Designing an antibody Fv against Telomeric repeat-binding factor 2

The target is Telomeric repeat-binding factor 2 from Eubacteriales, possibly a single domain: MFFACGCSKEKNELNNNEINKTEIEKTQNISKFPEEIVLVDEDNLQINAISKDFVNNEGQILLKIINKSDEKFTISLDKLYFSEIEKKANLLCEIDSNSTINEYIKIEDIHSLEDLNDKIEGAFILNGNENNQYKFLFKT

The starting Fv, numbered sequentially along each chain: VH: QVQLQQSGAELVRPGTSVKVSCKASGYTFTDYQIEWIKQRPGQGLEWIGVITPYFGIANYNEKFRVKATLTADKSSSTAYMQLSSLTSDDSAVYFCARGDYGYWGQGTLVTVSA VL: DIVMTQAAPSVPVTPGESVSISCRSSKSFDVSEGIHYIFWFLQRPGQSPQVLIYRASRRHSGVPDRFSGSGSGTAFTLRISRVEAEDVGVYYCMQEVRFPYTFGSGTRLEIK

In silico complex, binder last:
Amino acid sequence: MFFACGCSKEKNELNNNEINKTEIEKTQNISKFPEEIVLVDEDNLQINAISKDFVNNEGQILLKIINKSDEKFTISLDKLYFSEIEKKANLLCEIDSNSTINEYIKIEDIHSLEDLNDKIEGAFILNGNENNQYKFLFKT
Amino acid sequence: QVQLQQSGAELVRPGTSVKVSCKASGYTFTDYQIEWIKQRPGQGLEWIGVITPYFGIANYNEKFRVKATLTADKSSSTAYMQLSSLTSDDSAVYFCARGDYGYWGQGTLVTVSA
Amino acid sequence: DIVMTQAAPSVPVTPGESVSISCRSSKSFDVSEGIHYIFWFLQRPGQSPQVLIYRASRRHSGVPDRFSGSGSGTAFTLRISRVEAEDVGVYYCMQEVRFPYTFGSGTRLEIK
Repeated sequence: MFFACGCSKEKNELNNNEINKTEIEKTQNISKFPEEIVLVDEDNLQINAISKDFVNNEGQILLKIINKSDEKFTISLDKLYFSEIEKKANLLCEIDSNSTINEYIKIEDIHSLEDLNDKIEGAFILNGNENNQYKFLFKT
Repeated sequence: QVQLQQSGAELVRPGTSVKVSCKASGYTFTDYQIEWIKQRPGQGLEWIGVITPYFGIANYNEKFRVKATLTADKSSSTAYMQLSSLTSDDSAVYFCARGDYGYWGQGTLVTVSA
Repeated sequence: DIVMTQAAPSVPVTPGESVSISCRSSKSFDVSEGIHYIFWFLQRPGQSPQVLIYRASRRHSGVPDRFSGSGSGTAFTLRISRVEAEDVGVYYCMQEVRFPYTFGSGTRLEIK
């Protein structure tokens, strides 16, 4: 099992949520949520789910992550549920201070795109300098 | 079949260090976190921290951030907790538990004595 | 830190009766009405703790259905119907909502 963090380290001018149309059209199973799903909306962090996909028995949720703080964080996923069914999922990425990135959650044991519904629950863990750590729960 | 086997009791002097091991078997080690919990004699439970073996990332109760260091060795399916600069307040039973808390080690008694 | 308060340090019970054990958090959790990261444990004398309830109300595998958990906001309850002699021990609640994770002080169940 391989994790690929598809991070673009490119710092964007805050218009960074634009996805290349050609990449979207290459993915036959990709689906955009009708509106972005707000998972975390806190003073120092915003995380929205913007699209879902199903590739080779792996689910993928594209996140837009906005770090509103002056601190760099490592972000990981603690738990993830769809309609109260726990899925093994992986996310590990870094986000610089005052930056926005797009990242995928990789989700195991997905058999159809319908398994990736909009009833999402879980938690993100942010680790900064020293023991500066946060847990952000979400439930939609 | 799932088992967490901890290392044996330790009798140590103040100011020294001790390393407690927690060997996992019967499941895929990197699929679950390992939690560490302290219990002083006749007292309640206190969370020390957690290690995520898949990423090698630990999160700590601030009370234990300097005292404890959590590590994991994927090749031996073993989690470790090192306690440093020991004092009598560190005398306790220390448990490891799998992140779902369905399986616990048997506990490791650490006694810090002059 | 979130404080988990178990106001009763012990509860006496006659075998066959039912009992409730209470736990209160110092803060309401951020997850709306569905508080999910509350655990209940039993520690029998001389043993490691064992999980009974996770996600506030879900029984762990192998836990008898006479154990049930409920609650929301700041107040949580473990109910034990038809108490048996083997239920003697200390019951702890715990939260995994925010770091650091914290346990209640424990409630000892005693047979009269």

All structures and binding effects here are computed, not measured.

Problem. Binder residues carry H: (heavy) or L: (light), and target residues have no prefix. H:D31 in CDR-H1 forms a salt bridge with K88, H:F55 in CDR-H2 rests against L91 and L92, and L:Y101 in CDR-L3 hydrogen-bonds to K135. What does H:D31E+H:F55L+L:Y101L do?

Solution. Computed binding goes down sharply, and the starting Fv remains the working design. No reliable pose emerges. Leucine cannot make the tyrosine's hydrogen bond, which may matter, but the swaps cannot be separated.

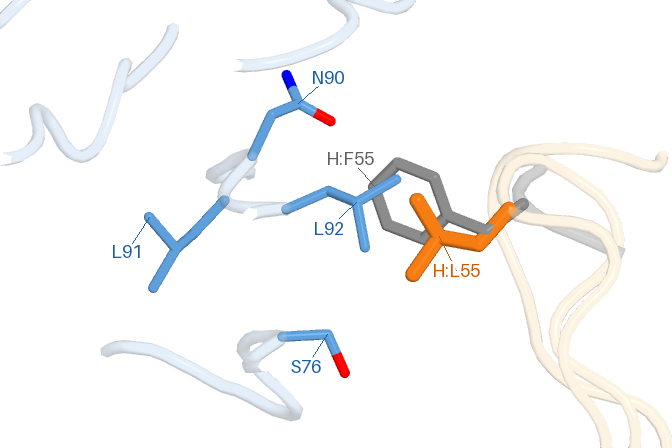
H:F55L with target S76, N90, L91 and L92; close-ups show old side chains gray, new ones orange and target residues blue. Throughout, dashed lines are the polar contacts of just the one model drawn; the text follows the consensus of the predictions, so the two can differ.

Problem. H:Q33 in CDR-H1 grazes D78, L:Y37 in CDR-L1 lies against L137, and L:F99 in CDR-L3 nestles among I125, Q133, Y134 and K135. How does H:Q33G+L:Y37R+L:F99V fare?

Solution. This variant underperforms badly in silico and is dropped. It cannot be placed confidently, perhaps because two aromatic packing surfaces vanish together.

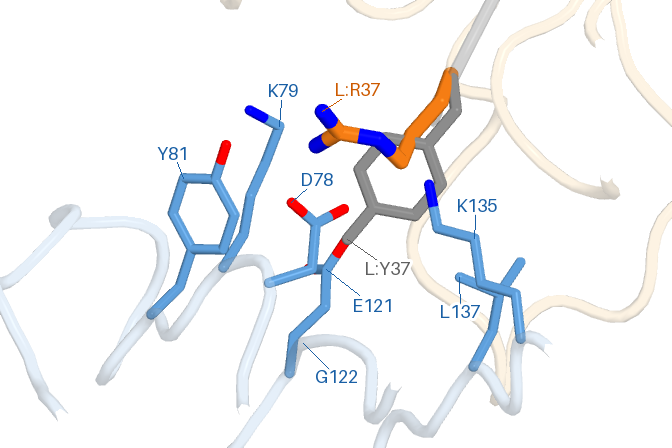
L:Y37R, overlaid on the earlier pose, with target residues including E121, G122 and L137.

Problem. L:G34 in CDR-L1 just reaches K139. What comes of adding a methyl group with L:G34A?

Solution. Computed binding holds about level, so glycine stays. Alanine only brushes E121 and L137, probably too lightly to matter.

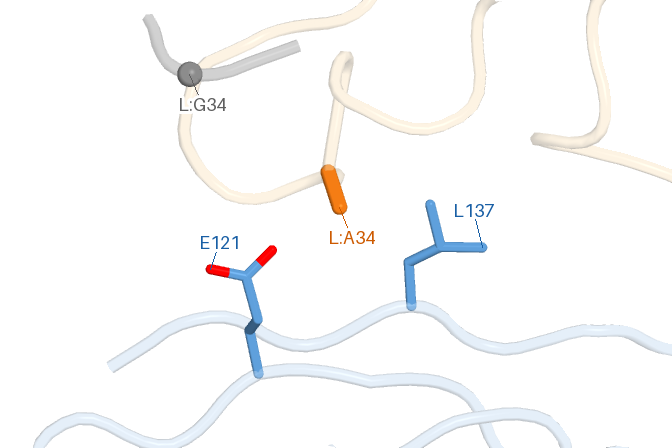
L:G34A with target E121 and L137, the old binder overlaid on the new pose.

Problem. The L:F99 ring contacts I125, Q133, Y134 and K135. What if L:F99Y gives it a hydroxyl?

Solution. Computed binding goes down steeply, and phenylalanine stays. The pose shifts, tyrosine merely skims I125, Q133 and K135, and framework residue H:E62 loses its hydrogen bond to N131. The site seems to lack room or a partner for the hydroxyl.

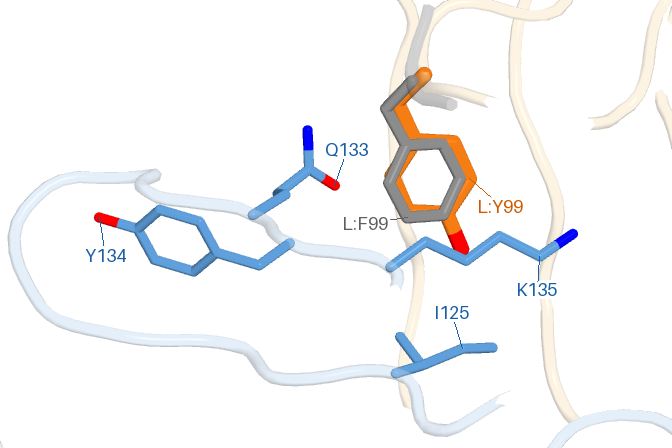
L:F99Y with target I125, Q133, Y134 and K135.

Problem. L:H36 in CDR-L1 has no consistent target partner. How does a negative charge, L:H36E, play out?

Solution. It makes little difference in silico and is not kept. Glutamate finds no lasting contact either, which likely explains the tie.

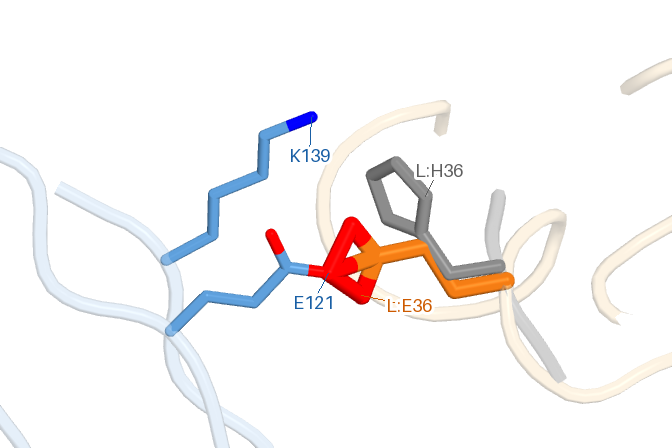
L:H36E with target E121 and K139.

Problem. H:Q33 brushes D78, H:F55 covers L91 and L92, and L:H36 is unengaged. What follows from H:Q33N+H:F55L+L:H36V?

Solution. Computed binding scarcely moves, and the working design stands. Asparagine still grazes D78, leucine retains only L92, and valine stays unengaged, while L:I35 gains packing against F138. Small gains and losses may cancel.

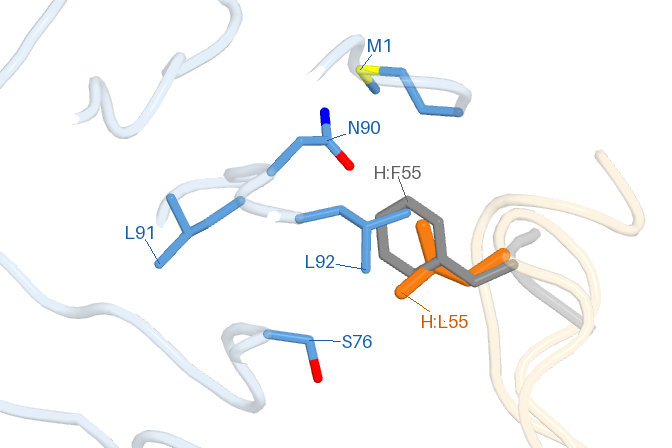
H:F55L with target residues including S76, L91 and L92.

Problem. L:V97 in CDR-L3 leans on L137. What happens when L:V97A trims it?

Solution. The two designs perform alike in silico, and valine remains. Alanine makes only glancing contact with K135 and L137, suggesting that the valine's packing contributes little.

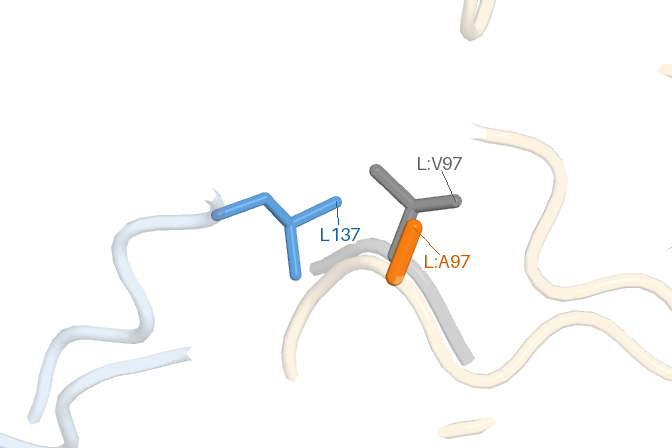
L:V97A with target L137.

Problem. H:Y54 in CDR-H2 sits against F3. What does removing the side chain with H:Y54G do?

Solution. Computed binding is essentially unchanged, and the swap is set aside. Glycine holds no contact, so the aromatic pairing appears dispensable.

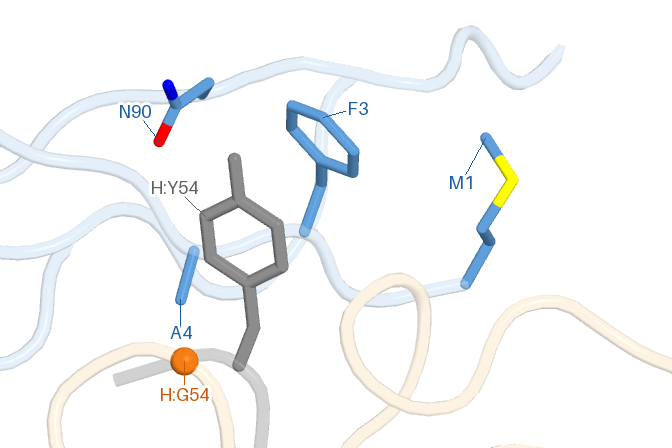
H:Y54G with target M1, F3, A4 and N90.

Problem. H:F55 touches L91 and L92, its CDR-H2 neighbour H:I57 also meets L92, and L:F99 lies against I125 and Q133 through K135. Where does H:F55L+H:I57E+L:F99Y lead?

Solution. The variant underperforms heavily in silico and is discarded. Its pose is uncertain. L:F99Y, damaging alone, could suffice to explain this, though a charge beside nonpolar L92 may add a penalty.

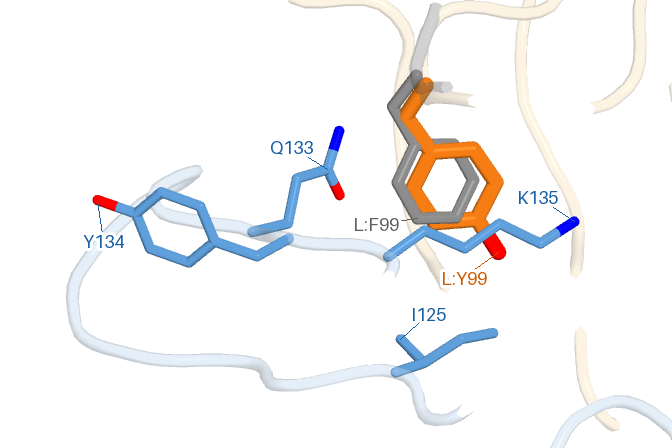
L:F99Y, overlaid on the earlier pose, with target I125, Q133, Y134 and K135.

Problem. Return to H:Y54 and its contact with F3. What about a flexible, positive side chain, H:Y54K?

Solution. Computed binding stays about where it is, and tyrosine is retained. Lysine hydrogen-bonds to N90, apparently trading one minor contact for another.

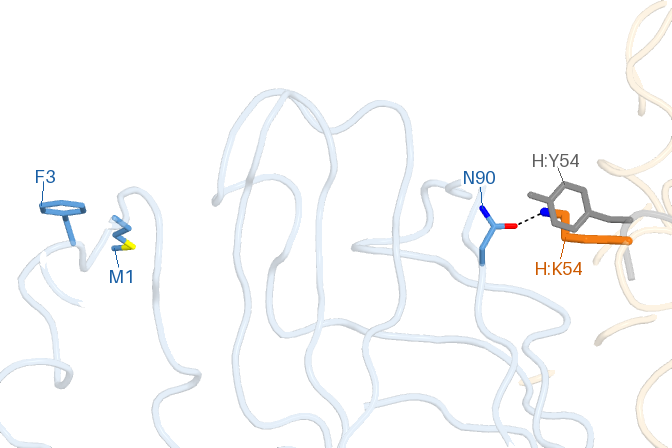
H:Y54K with target M1, F3 and N90.

Problem. L:E33 in CDR-L1 makes no stable contact. What should we expect from L:E33Y?

Solution. Computed binding goes up, making this the working design. Tyrosine settles against L137 and F138, while new hydrogen bonds join L:H36 to E121 and L:Y37 to the G122 backbone. A ring probably suits this hydrophobic patch better than a carboxylate, and may help seat the whole loop.

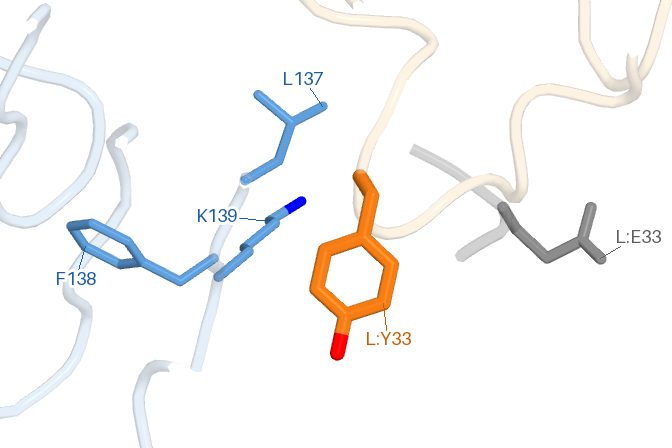
L:E33Y with target L137, F138 and K139, the old binder overlaid on the new pose.

Problem. H:T52 in CDR-H2 lacks a regular partner on the target. How does the bulkier H:T52Y compare?

Solution. It roughly ties in silico and is not adopted. Yet tyrosine hydrogen-bonds to D78 and meets I125, H:Q33 also bonds to D78, and H:F55 reaches N90. These added contacts do not explain the flat result.

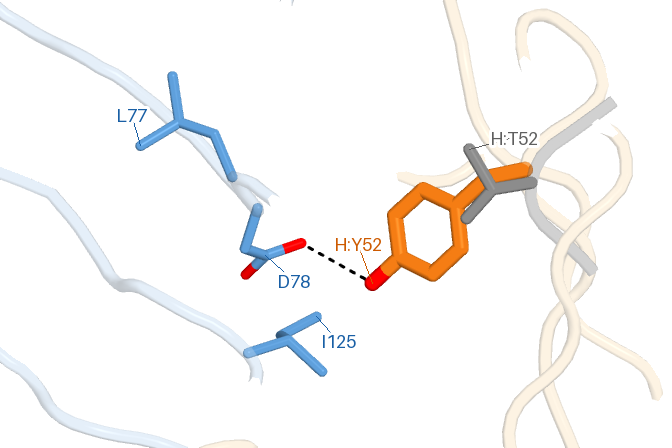
H:T52Y with target L77, D78 and I125.

Problem. H:F55 still rests on L91 and L92. What does a smaller, more polar ring, H:F55H, bring?

Solution. The variant outperforms the working design in silico and replaces it. Histidine keeps L92 and contacts S76 instead of L91. It may suit this partly polar surface better than phenylalanine does.

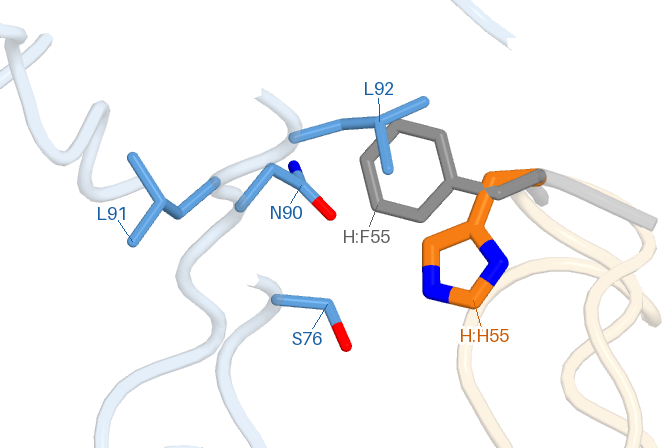
H:F55H with target S76, N90, L91 and L92.

Problem. Now H:H55 lies against S76 and L92, L:G34 skims L137, and L:H36 hydrogen-bonds to E121 while pressing against it and K139. What is the effect of H:H55N+L:G34P+L:H36R?

Solution. Computed binding goes far down, so none of the swaps is kept. There is no dependable pose to inspect. Proline may distort CDR-L1, or either histidine may be missed.

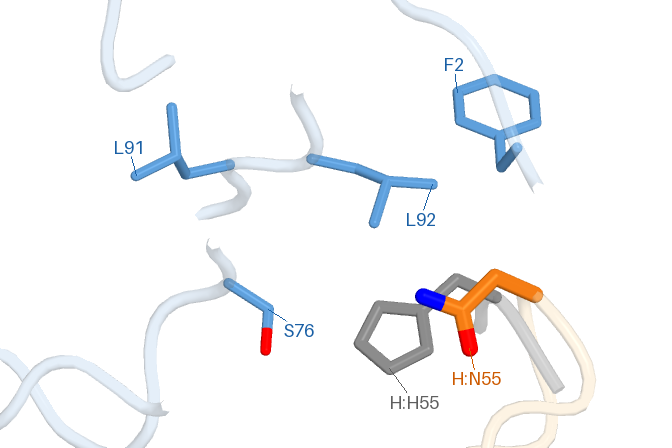
H:H55N, overlaid on the earlier pose, with target F2, S76, L91 and L92.

Problem. L:G34 lightly touches L137, while neither H:T52 nor L:F39 in CDR-L1 steadily engages the target. How does H:T52Y+L:G34W+L:F39V do?

Solution. It outperforms in silico and becomes the working design. H:Y52 again hydrogen-bonds to D78 and meets I125, tryptophan lies on L137, and valine has no lasting contact. H:Q33 bonds to D78, the H:G99 backbone bonds to K79, and L:Y33 reaches E121, while L:H36 loses K139 and L:Y37 loses its G122 bond. Since H:T52Y alone is neutral in an earlier design, the gain may depend on the light-chain swaps or on the combination.

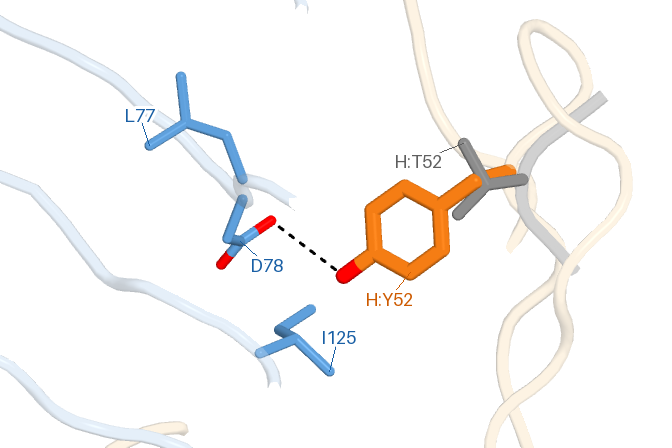
H:T52Y with target L77, D78 and I125.

The best design overall carries H:T52Y+H:F55H+L:E33Y+L:G34W+L:F39V and far outperforms the start in silico, with a confidently predicted interface: VH: QVQLQQSGAELVRPGTSVKVSCKASGYTFTDYQIEWIKQRPGQGLEWIGVIYPYHGIANYNEKFRVKATLTADKSSSTAYMQLSSLTSDDSAVYFCARGDYGYWGQGTLVTVSA VL: DIVMTQAAPSVPVTPGESVSISCRSSKSFDVSYWIHYIVWFLQRPGQSPQVLIYRASRRHSGVPDRFSGSGSGTAFTLRISRVEAEDVGVYYCMQEVRFPYTFGSGTRLEIK

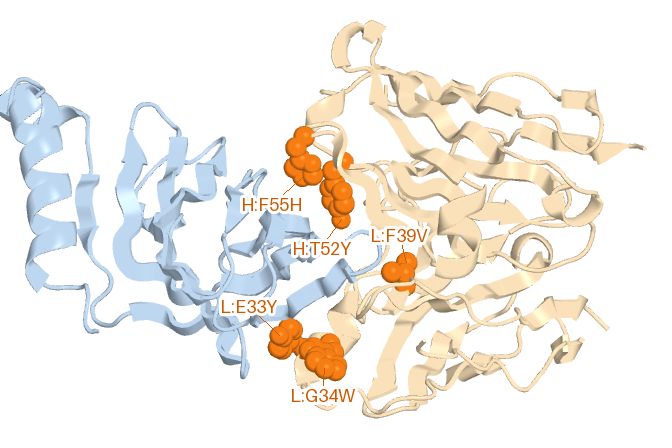
The final complex, with the target pale blue, the binder pale orange and side chains that differ from the start as orange spheres.

What does this target want? The predictions favor aromatic side chains along its strands: phenylalanine at L:99 against I125 and Q133 through K135, and tyrosine at L:33 against L137 and F138. They also favor histidine at H:55, beside S76 and L92. Single swaps support each of these, whereas H:Y52, L:W34 and L:V39 are supported only as a set.

Polar partners complete the modelled interface, though their individual worth is not established. H:Q33 meets D78, H:N59 meets N127 and Q133, and L:Y101 meets K135. L:H36, L:Y37 and L:R55 engage acidic E121, and L:R55 and L:R58 pair with E84. H:D31 ends up near the like-charged E108, a possible liability.

H:54 and L:97 tolerate the swaps tried, without predicted gain. The predictions argue against a hydroxyl on L:F99 and for caution in replacing several engaged residues at once, and they do not always reward extra contacts.